# Mutating a helical minibinder against a Cytophagales carboxypeptidase regulatory-like domain-containing protein

The target was a carboxypeptidase regulatory-like domain-containing protein from Cytophagales, possibly a single domain of it.

Target sequence: MRGFAILLLVLNFSCVATQPQQGIKGQVFWISGNQLPGPDAVKSAHYGVQREVHIYELTTLQDVTMSSDGFFTDIKTRHITTITTKADGSFMIKLPSGDYSVFVKEAAGLYANLFNKNNAINPVAVKDGQYTWLPISIDYEAAY

Starting binder sequence: QFESEEEMLEQAKDFKFFKKNMSKRLKKLAKEGNLEEMEKLQNFMKRQEARQMHRVREYLEEKKEYYGPEEAEELLEELMKLLQ

This is the structural model for those sequences.
């Protein structure tokens, strides 16, 4: 009975929870130059690029200082994590379900360029058991 | 890239609302006489509007088999109104 009870206790601990398969999968792209077809498009660029991705709790314009050219400082919401993408800009991060804001570190600061009707900055929702796809464009040197 | 027509329309509506907020910020900068920051914000907004239109055109081109030329033109016209 002692050896059987020890085996049962080990079996109870063998149910170590794996993290759920959920979070954000994405890719960071560098975009520059004229993106319209034509002779000026020869100098344009659009490629995956290695960057630091900074993930915060859902952040609105009221929670930050925004520069006139789309860079952010003084973010009052909680920083969750920072990850560095692969060389092609791809990344994956496991996260609890919830709402997040995603920034990319640039020389001039944290960059983001999408806003929803509630003034949330690069908002992304993580749902139970899913990865949300998030393409990110670093485009402050692009013309469209 | 947009994943769906619904995403495309939702982001156009979101951008219109963001433009309203930035118009208020532009008026504040003008009142303060901060012309350099006004120009930066105007250029940022022009680029973001142009980006939205570029993404719309790419989506419609990618989905040509689903959209006839008249349907694509109607959707573009609707999106341009939302971006106004």
């Amino acid at each position: 009975m002692r050896g059987f009870a020890i085996l049962l206790l080990v079996l109870n601990f063998s149910c170590v929870a794996t993290q759920p398969q959920q979070g954000i999968k994405g890719q960071v792209f560098w975009i520059s130059g004229n993106q319209l077809p034509g002779p000026d498009a020869v100098k344009s660029a659009h490629y995956g690029v290695q960057r630091e991705v900074h993930i915060y709790e859902l952040t609105t314009l009221q929670d930050v200082t925004m520069s006139s050219d789309g860079f952010f400082t003084d973010i009052k919401t909680r920083h969750i994590t920072t990850i560095t993408t692969k060389a092609d800009g791809s990344f994956m991060i496991k996260l609890p379900s919830g709402d997040y804001s995603v920034f990319v570190k640039e020389a001039a600061g944290l960059y983001a360029n999408l806003f929803n009707k509630n003034n949330a900055i690069n908002p992304v929702a993580v749902k139970d058991g899913q990865y949300t796809w998030l393409p990110i464009s670093i485009d402050y040197e692009a013309a469209y | 890239q947009f994943e769906s027509e619904e995403e495309m329309l939702e982001q156009a509506k979101d951008f219109k609302f963001f433009k309203k907020n930035m118009s208020k910020r532009l008026k504040k900068l003008a009142k303060e006489g901060n012309l350099e920051e006004m120009e930066k914000l105007q250029n940022f907004m022009k680029r973001q509007e142009a980006r939205q239109m570029h993404r719309v055109r790419e989506y419609l081109e990618e989905k040509k088999e689903y959209y006839g030329p008249e349907e694509a033109e109607e959707l573009l016209e609707e999106l341009m109104k939302l971006l106004q």

All the structures were predicted by computer, and each effect was calculated from the modelled interface, not measured.

## Target M66 and the K117–N119 loop

The first mutant of the binder, L41R+R55I+R57L, scored below the starting design, which remained the template, the running best on which each mutant was built. All three sites were on helix 2. L41 had rested against target S68, whereas arginine only brushed target M66, and the other two mutations removed faint contacts with target L114 and L36. The binder shifted, and its D14 came away from target N116 and K117. No single mutation could be blamed.

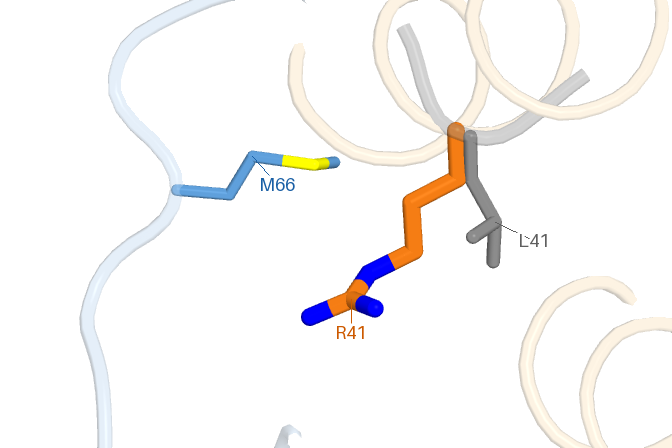
L41R near target M66, with the old binder overlaid on the new pose; in the close-ups, old side chains are gray, new ones orange and target residues blue. These views use one predicted model apiece and draw its polar contacts as dashes; the discussion ignores those that don't recur across predictions.

F17G, on helix 1, was predicted to be very helpful and became the template. The phenylalanine had lain against target K117, which glycine hardly reached. The binder repositioned: F18 and N21 settled against target N119, and N21 gained a hydrogen bond to the target K117 backbone, while binder E37 and K40 left target S68. Glycine usually costs a helix some stability, but here the ring had probably kept helix 1 from seating against the target loop.

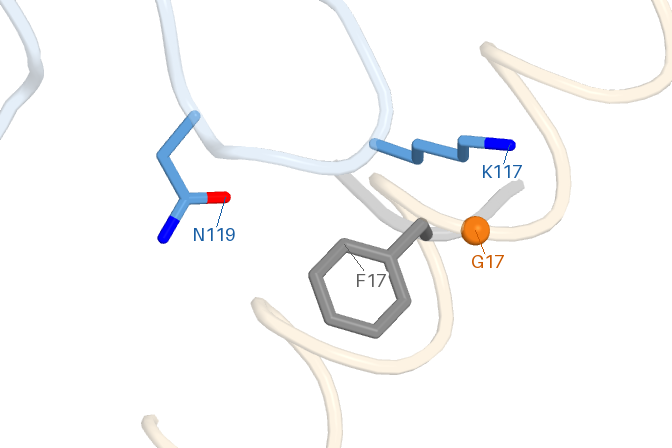
F17G beside target K117 and N119.

E3Q+F18H+R47K was expected to be a weaker binder and was dropped. Histidine at 18 kept target F115 and hydrogen-bonded to N119, but lost the hydrophobic contact with L61. Lysine at 47 preserved the salt bridge to target D69 without arginine's hydrogen bonds to the D139 and A142 backbone. Q3 gave up a marginal contact with target W133. Either of the first two losses could plausibly have mattered.

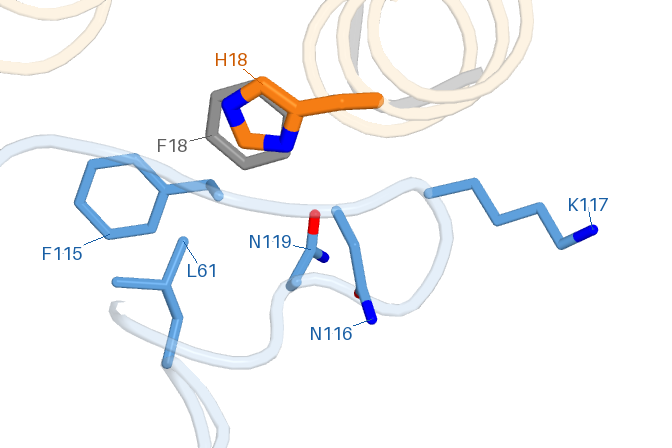
F18H with target L61, F115, N116, K117 and N119.

For N21E, the predicted effect was negative. Asparagine had hydrogen-bonded to both target N119 and the K117 backbone; glutamate merely leaned on N119. A carboxylate cannot donate hydrogen bonds as an amide can, which may explain the loss. The pose moved, restoring the old contacts with target S68 and pulling binder M22 off target L61.

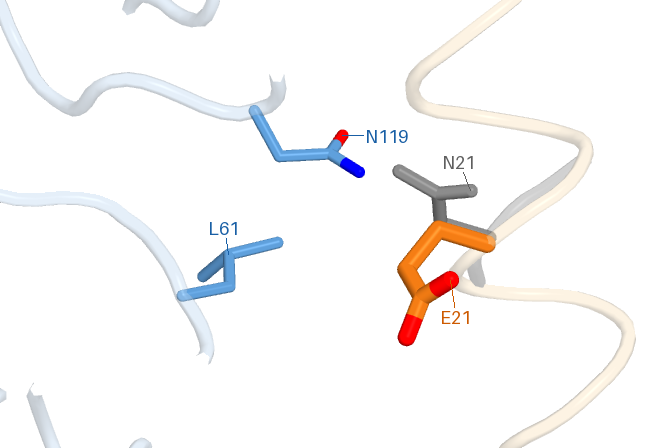
N21E with target L61 and N119, the old binder overlaid on the new pose.

## The margins of the interface

Q11R was predicted to be harmless but no improvement, so the template stayed. This helix 1 glutamine had no lasting contact with the target, and the longer arginine only grazed target L114 and F115, neither of which offered it an opposite charge.

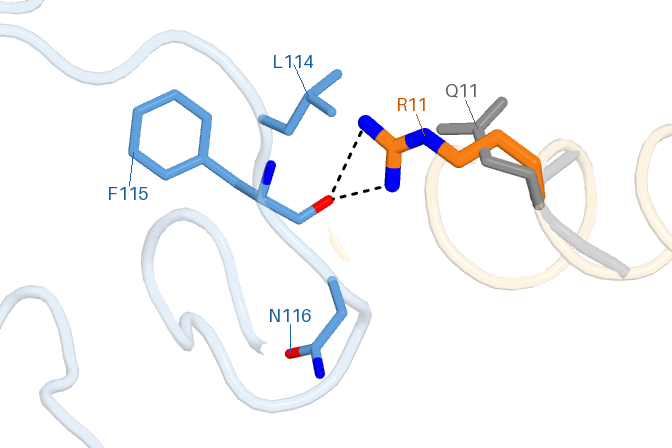
Q11R near target L114, F115 and N116.

M38L+E49K+R57Y scored above the template and replaced it, joining F17G. None of these helix 2 positions made a stable contact with the target before or after, so the contacts did not explain the gain. An effect on the binder's own packing or surface charge was possible, but the three mutations were never separated.

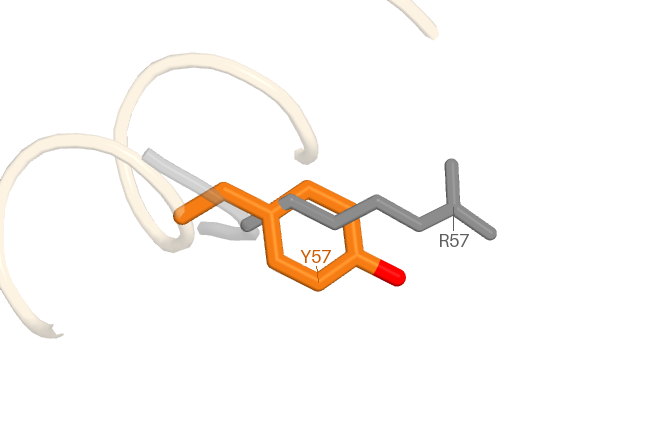
R57Y, with no target residue near enough to draw.

Q11R+A30K+L76K was expected to hurt considerably. Neither the old nor the new side chains engaged the target, yet the binder moved: F18 and M22 lost target L61, and R25 returned to target M66, as in the starting design. Added positive charge, or the loss of a helix 3 leucine that may have supported the fold, could have acted indirectly.

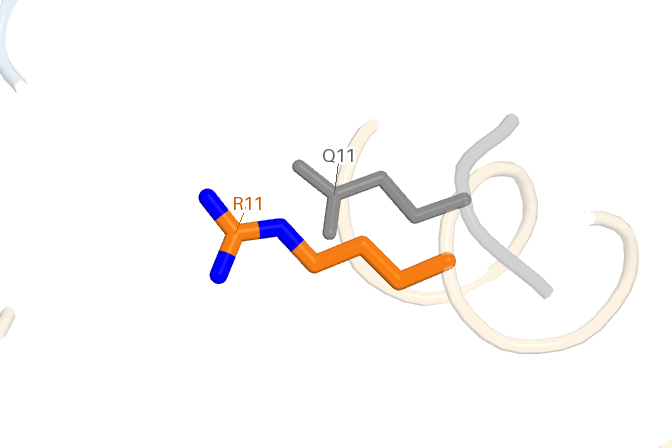
Q11R, with no target residue within drawing range.

Q11R alone, now on the template carrying M38L+E49K+R57Y, scored below it. Neither glutamine nor arginine held a contact with the target, leaving no visible cause. A mutation that had been neutral on one background was unfavorable on the next.

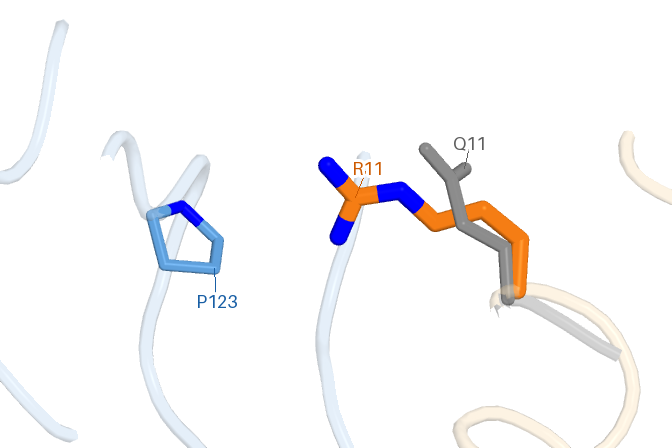
Q11R and target P123.

## Helix 2 along target F115 and Y144

The predicted effect of Q48T was strongly negative. Glutamine had lain against the ring of target F115, and the shorter, β-branched threonine lost that contact. The pose changed too, with binder F18 leaving target L61 and N119, and N21 losing its bond to the target K117 backbone. The reach of Q48 therefore seemed to help position the whole binder.

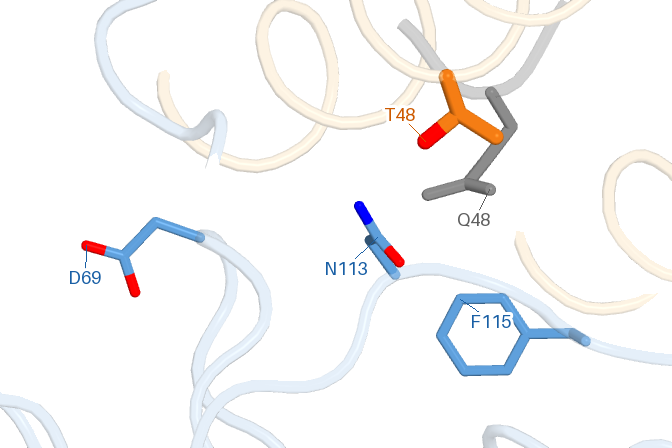
Q48T with target D69, N113 and F115.

F44L was predicted to be harmful. Phenylalanine had covered target M66, D69 and F115; leucine kept M66 and F115 but traded D69 for L61. Binder K40 picked up contacts around target M66, while F18 lost target L61 and N119. Being hydrophobic was apparently not enough here, and the broad ring probably fitted the patch better.

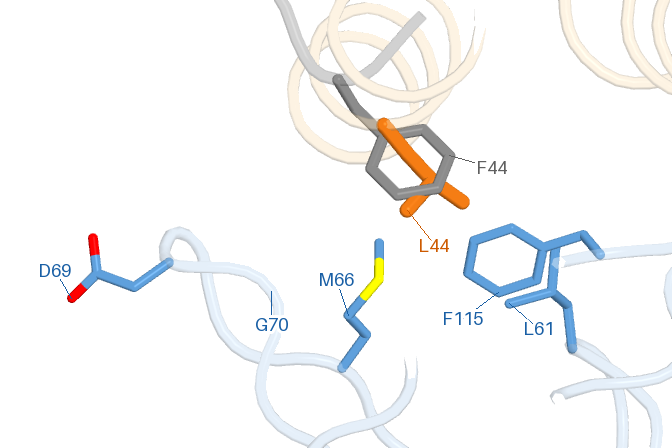
F44L among target L61, M66, D69, G70 and F115.

A50E scored far below the template. Both alanine and glutamate only skimmed target Y144, so the local contacts said little, although binder N21, on the other helix, lost its hold on target N119. One possibility was that a new carboxylate was unwelcome near the acidic D139 region of the target, or competed for the binder's neighboring arginines.

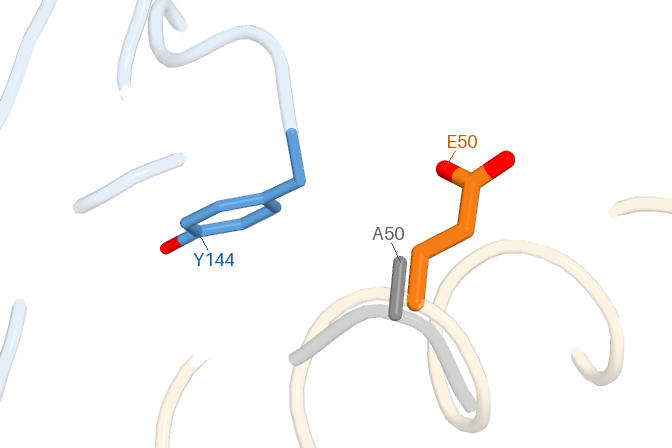
A50E next to target Y144.

## The binder's outer surface and the target's acidic loops

F2P+K63M+E74K was expected to be a much weaker binder. These positions, in the N-terminal loop, helix 2 and helix 3, had no persistent target contacts in either form. The interface lost only the packing of binder N21 against target N119, which hardly accounted for so large a drop.

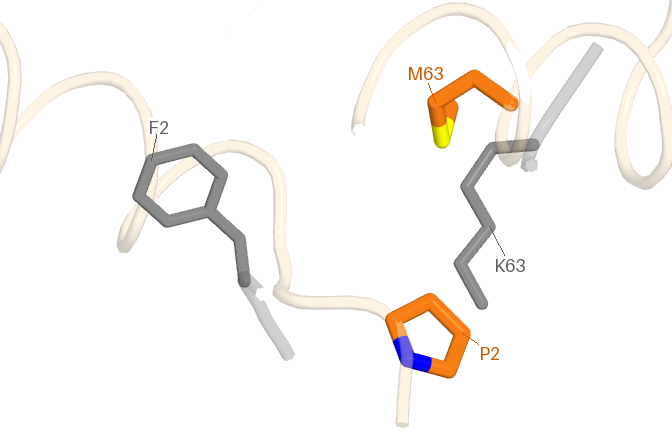
F2P and K63M, with the old binder overlaid on the new pose and no target residue close enough to show.

E36K+R47K+Q48N was predicted to be very harmful. This time lysine at 47 held nothing, giving up both the salt bridge to target D69 and the hydrogen bonds to the D139 and A142 backbone. Asparagine at 48 still touched target F115, and binder position 36 remained out of contact. The loss of R47 was the likeliest cause, though it was not isolated.

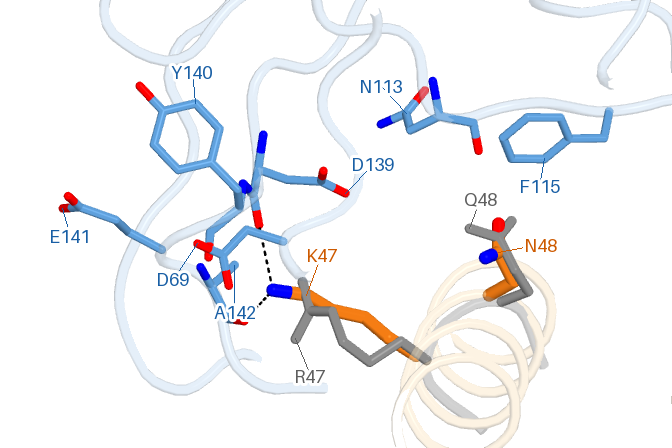
R47K and Q48N with target D69, N113, F115 and D139 through A142.

Q11R+R25E+M45L scored below the template. R11 made only glancing contact with target L114 and L134, and positions 25 and 45 had no regular partner on the target before or after. The contacts offered no explanation, but Q11R alone had already been unfavorable on this template.

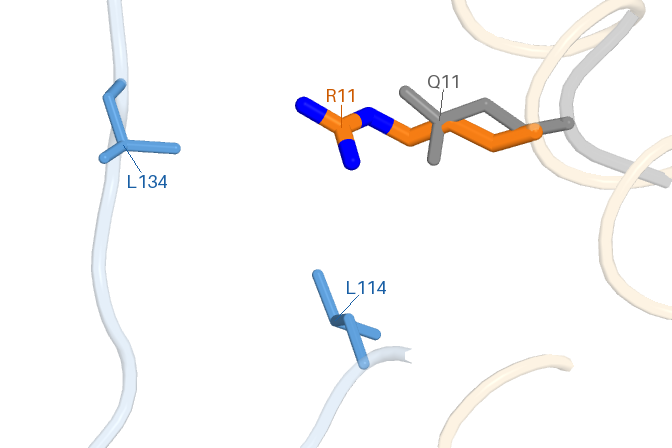
Q11R near target L114 and L134.

D14L+R47Y+R51K was expected to hurt badly. The mutant could not be placed reliably on the target, so its contacts were unknown. In the template, D14 had met target N116 and K117, R47 had paired with target D69, and R51 had formed a salt bridge with target D139 while lying against N113 and Y144. Changing charged anchors on both helices at once may have left too little to fix the orientation.

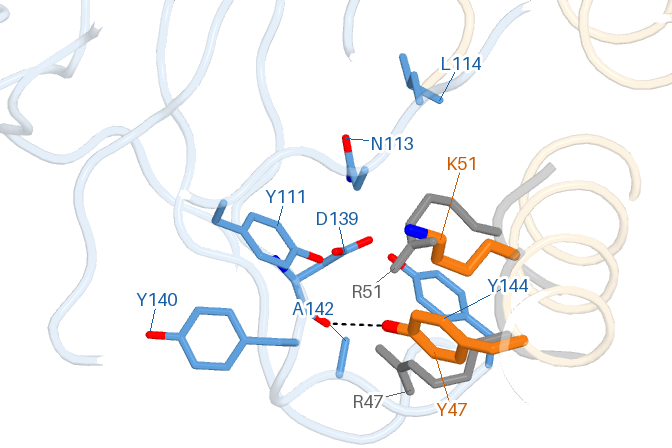
R51K and R47Y with target Y111, N113, L114, D139, Y140, A142 and Y144.

## The hydrophobic patch and the polar anchors

E3V+M22Y+F44K scored far below the template. It too gave no trustworthy binding geometry. E3 had rested on target W133, M22 on L61, and F44 on M66, D69 and F115. Lysine at 44 would have brought a charge onto a largely hydrophobic patch, and tyrosine might have crowded target L61, but neither idea was tested separately.

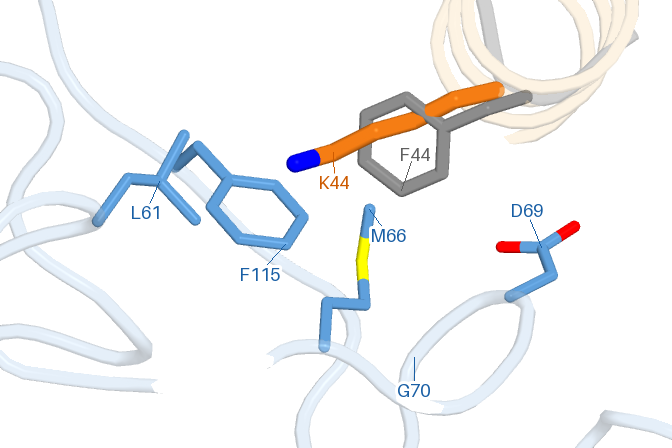
F44K with target L61, M66, D69, G70 and F115, the mutant overlaid on the template's pose.

The predicted effect of E3N+D14E+Q52M was about neutral, and the template was retained. Glutamate at 14 kept aspartate's contacts with target N116 and K117, adding a salt bridge and a further backbone hydrogen bond to K117. N3 loosened the contact with target W133, and M52 lost a faint one with L114. Gains and losses may have cancelled, or the exposed salt bridge may have been worth little.

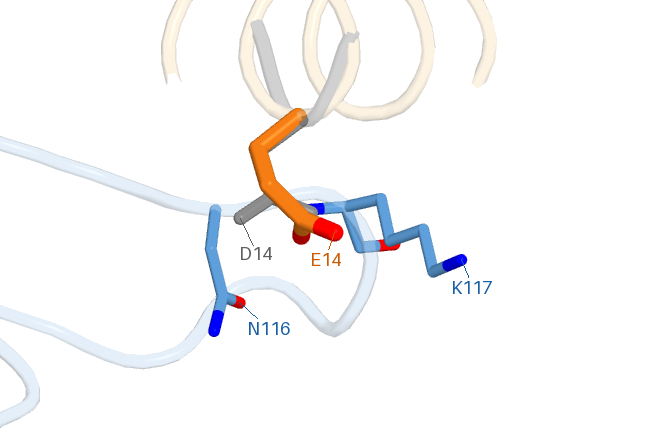
D14E with target N116 and K117.

Q1F+R47K+Q48I was expected to bind far more weakly. Lysine at 47 reached the backbone of target D139, Y140 and A142 and touched Y144, but lost D69. Isoleucine at 48 kept target F115, and F1 lost a slight contact with target P135. Across the mutants that carried it, K47 held target D69, the backbone, or neither, suggesting that spanning both took arginine's wider guanidinium group.

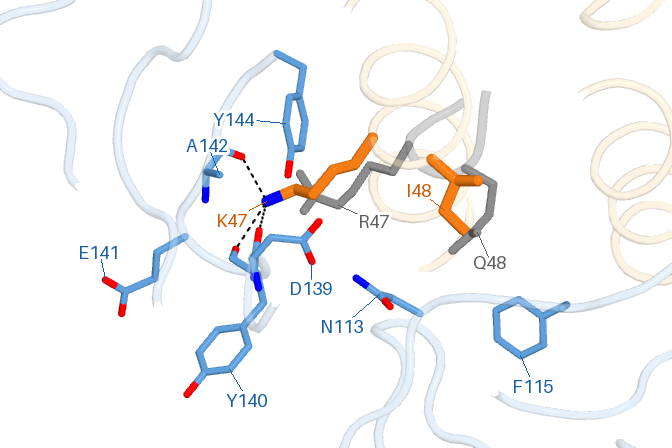
R47K and Q48I with target N113, F115, D139 through A142, and Y144.

R47M+A50V+E58Q also scored far below the template. Methionine, uncharged and unable to donate side-chain hydrogen bonds, kept none of arginine's contacts. Valine at 50 sat more firmly on target Y144, while Q58 lost a light touch on target H46. Binder N21 also let go of target N119. Losing R47 probably outweighed the added packing, though the mutations were only seen together.

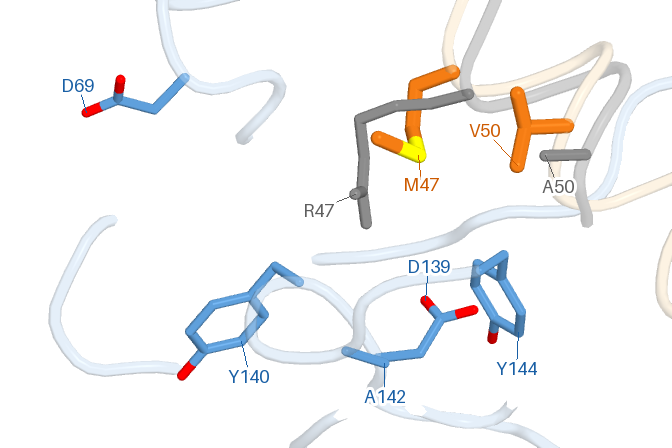
R47M and A50V with target D69, D139, Y140, A142 and Y144.

## The complex and the target's preferences

The best design was F17G+M38L+E49K+R57Y. It scored far above the start, and its interface was predicted with confidence.

Final binder sequence: QFESEEEMLEQAKDFKGFKKNMSKRLKKLAKEGNLEELEKLQNFMKRQKARQMHRVYEYLEEKKEYYGPEEAEELLEELMKLLQ

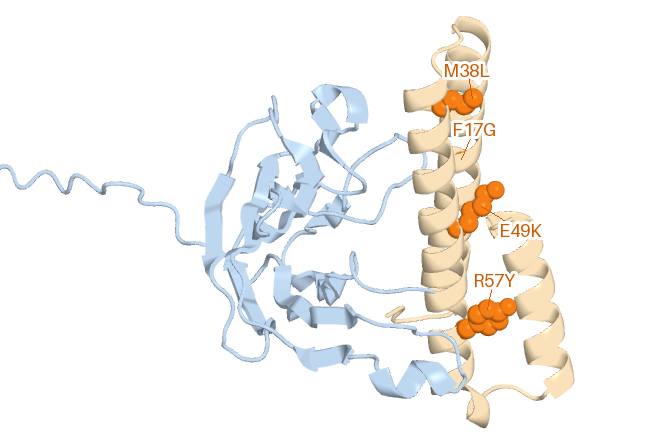
The whole final complex, with the target pale blue, the binder pale orange and side chains that differ from the start as orange spheres.

The predictions favored a binder that covered the target's hydrophobic L61, M66 and F115 and fastened polar groups to the surrounding loops. On helix 1, that meant F18 and M22 against target L61, an amide at 21 for target N119 and the K117 backbone, and an acidic residue at 14, where glutamate appeared tolerable. At 17, glycine was strongly preferred to phenylalanine, apparently because it made room.

On helix 2, the models favored an aromatic ring at 44, glutamine at 48 over target F115, and arginine at 47 linking target D69 to the D139 and A142 backbone. R51 paired with target D139 and, with H54, lay against target Y144, while R55 rested on target L114. Every mutant that replaced R47 scored lower, although each carried other mutations.

The single mutations argued against glutamate at 21 or 50, leucine at 44 and threonine at 48, and arginine at 11 never helped. Contacts with target S68 appeared dispensable and often came back in poorer mutants. Positions away from the interface moved the predictions in both directions, so they could not be treated as free to change.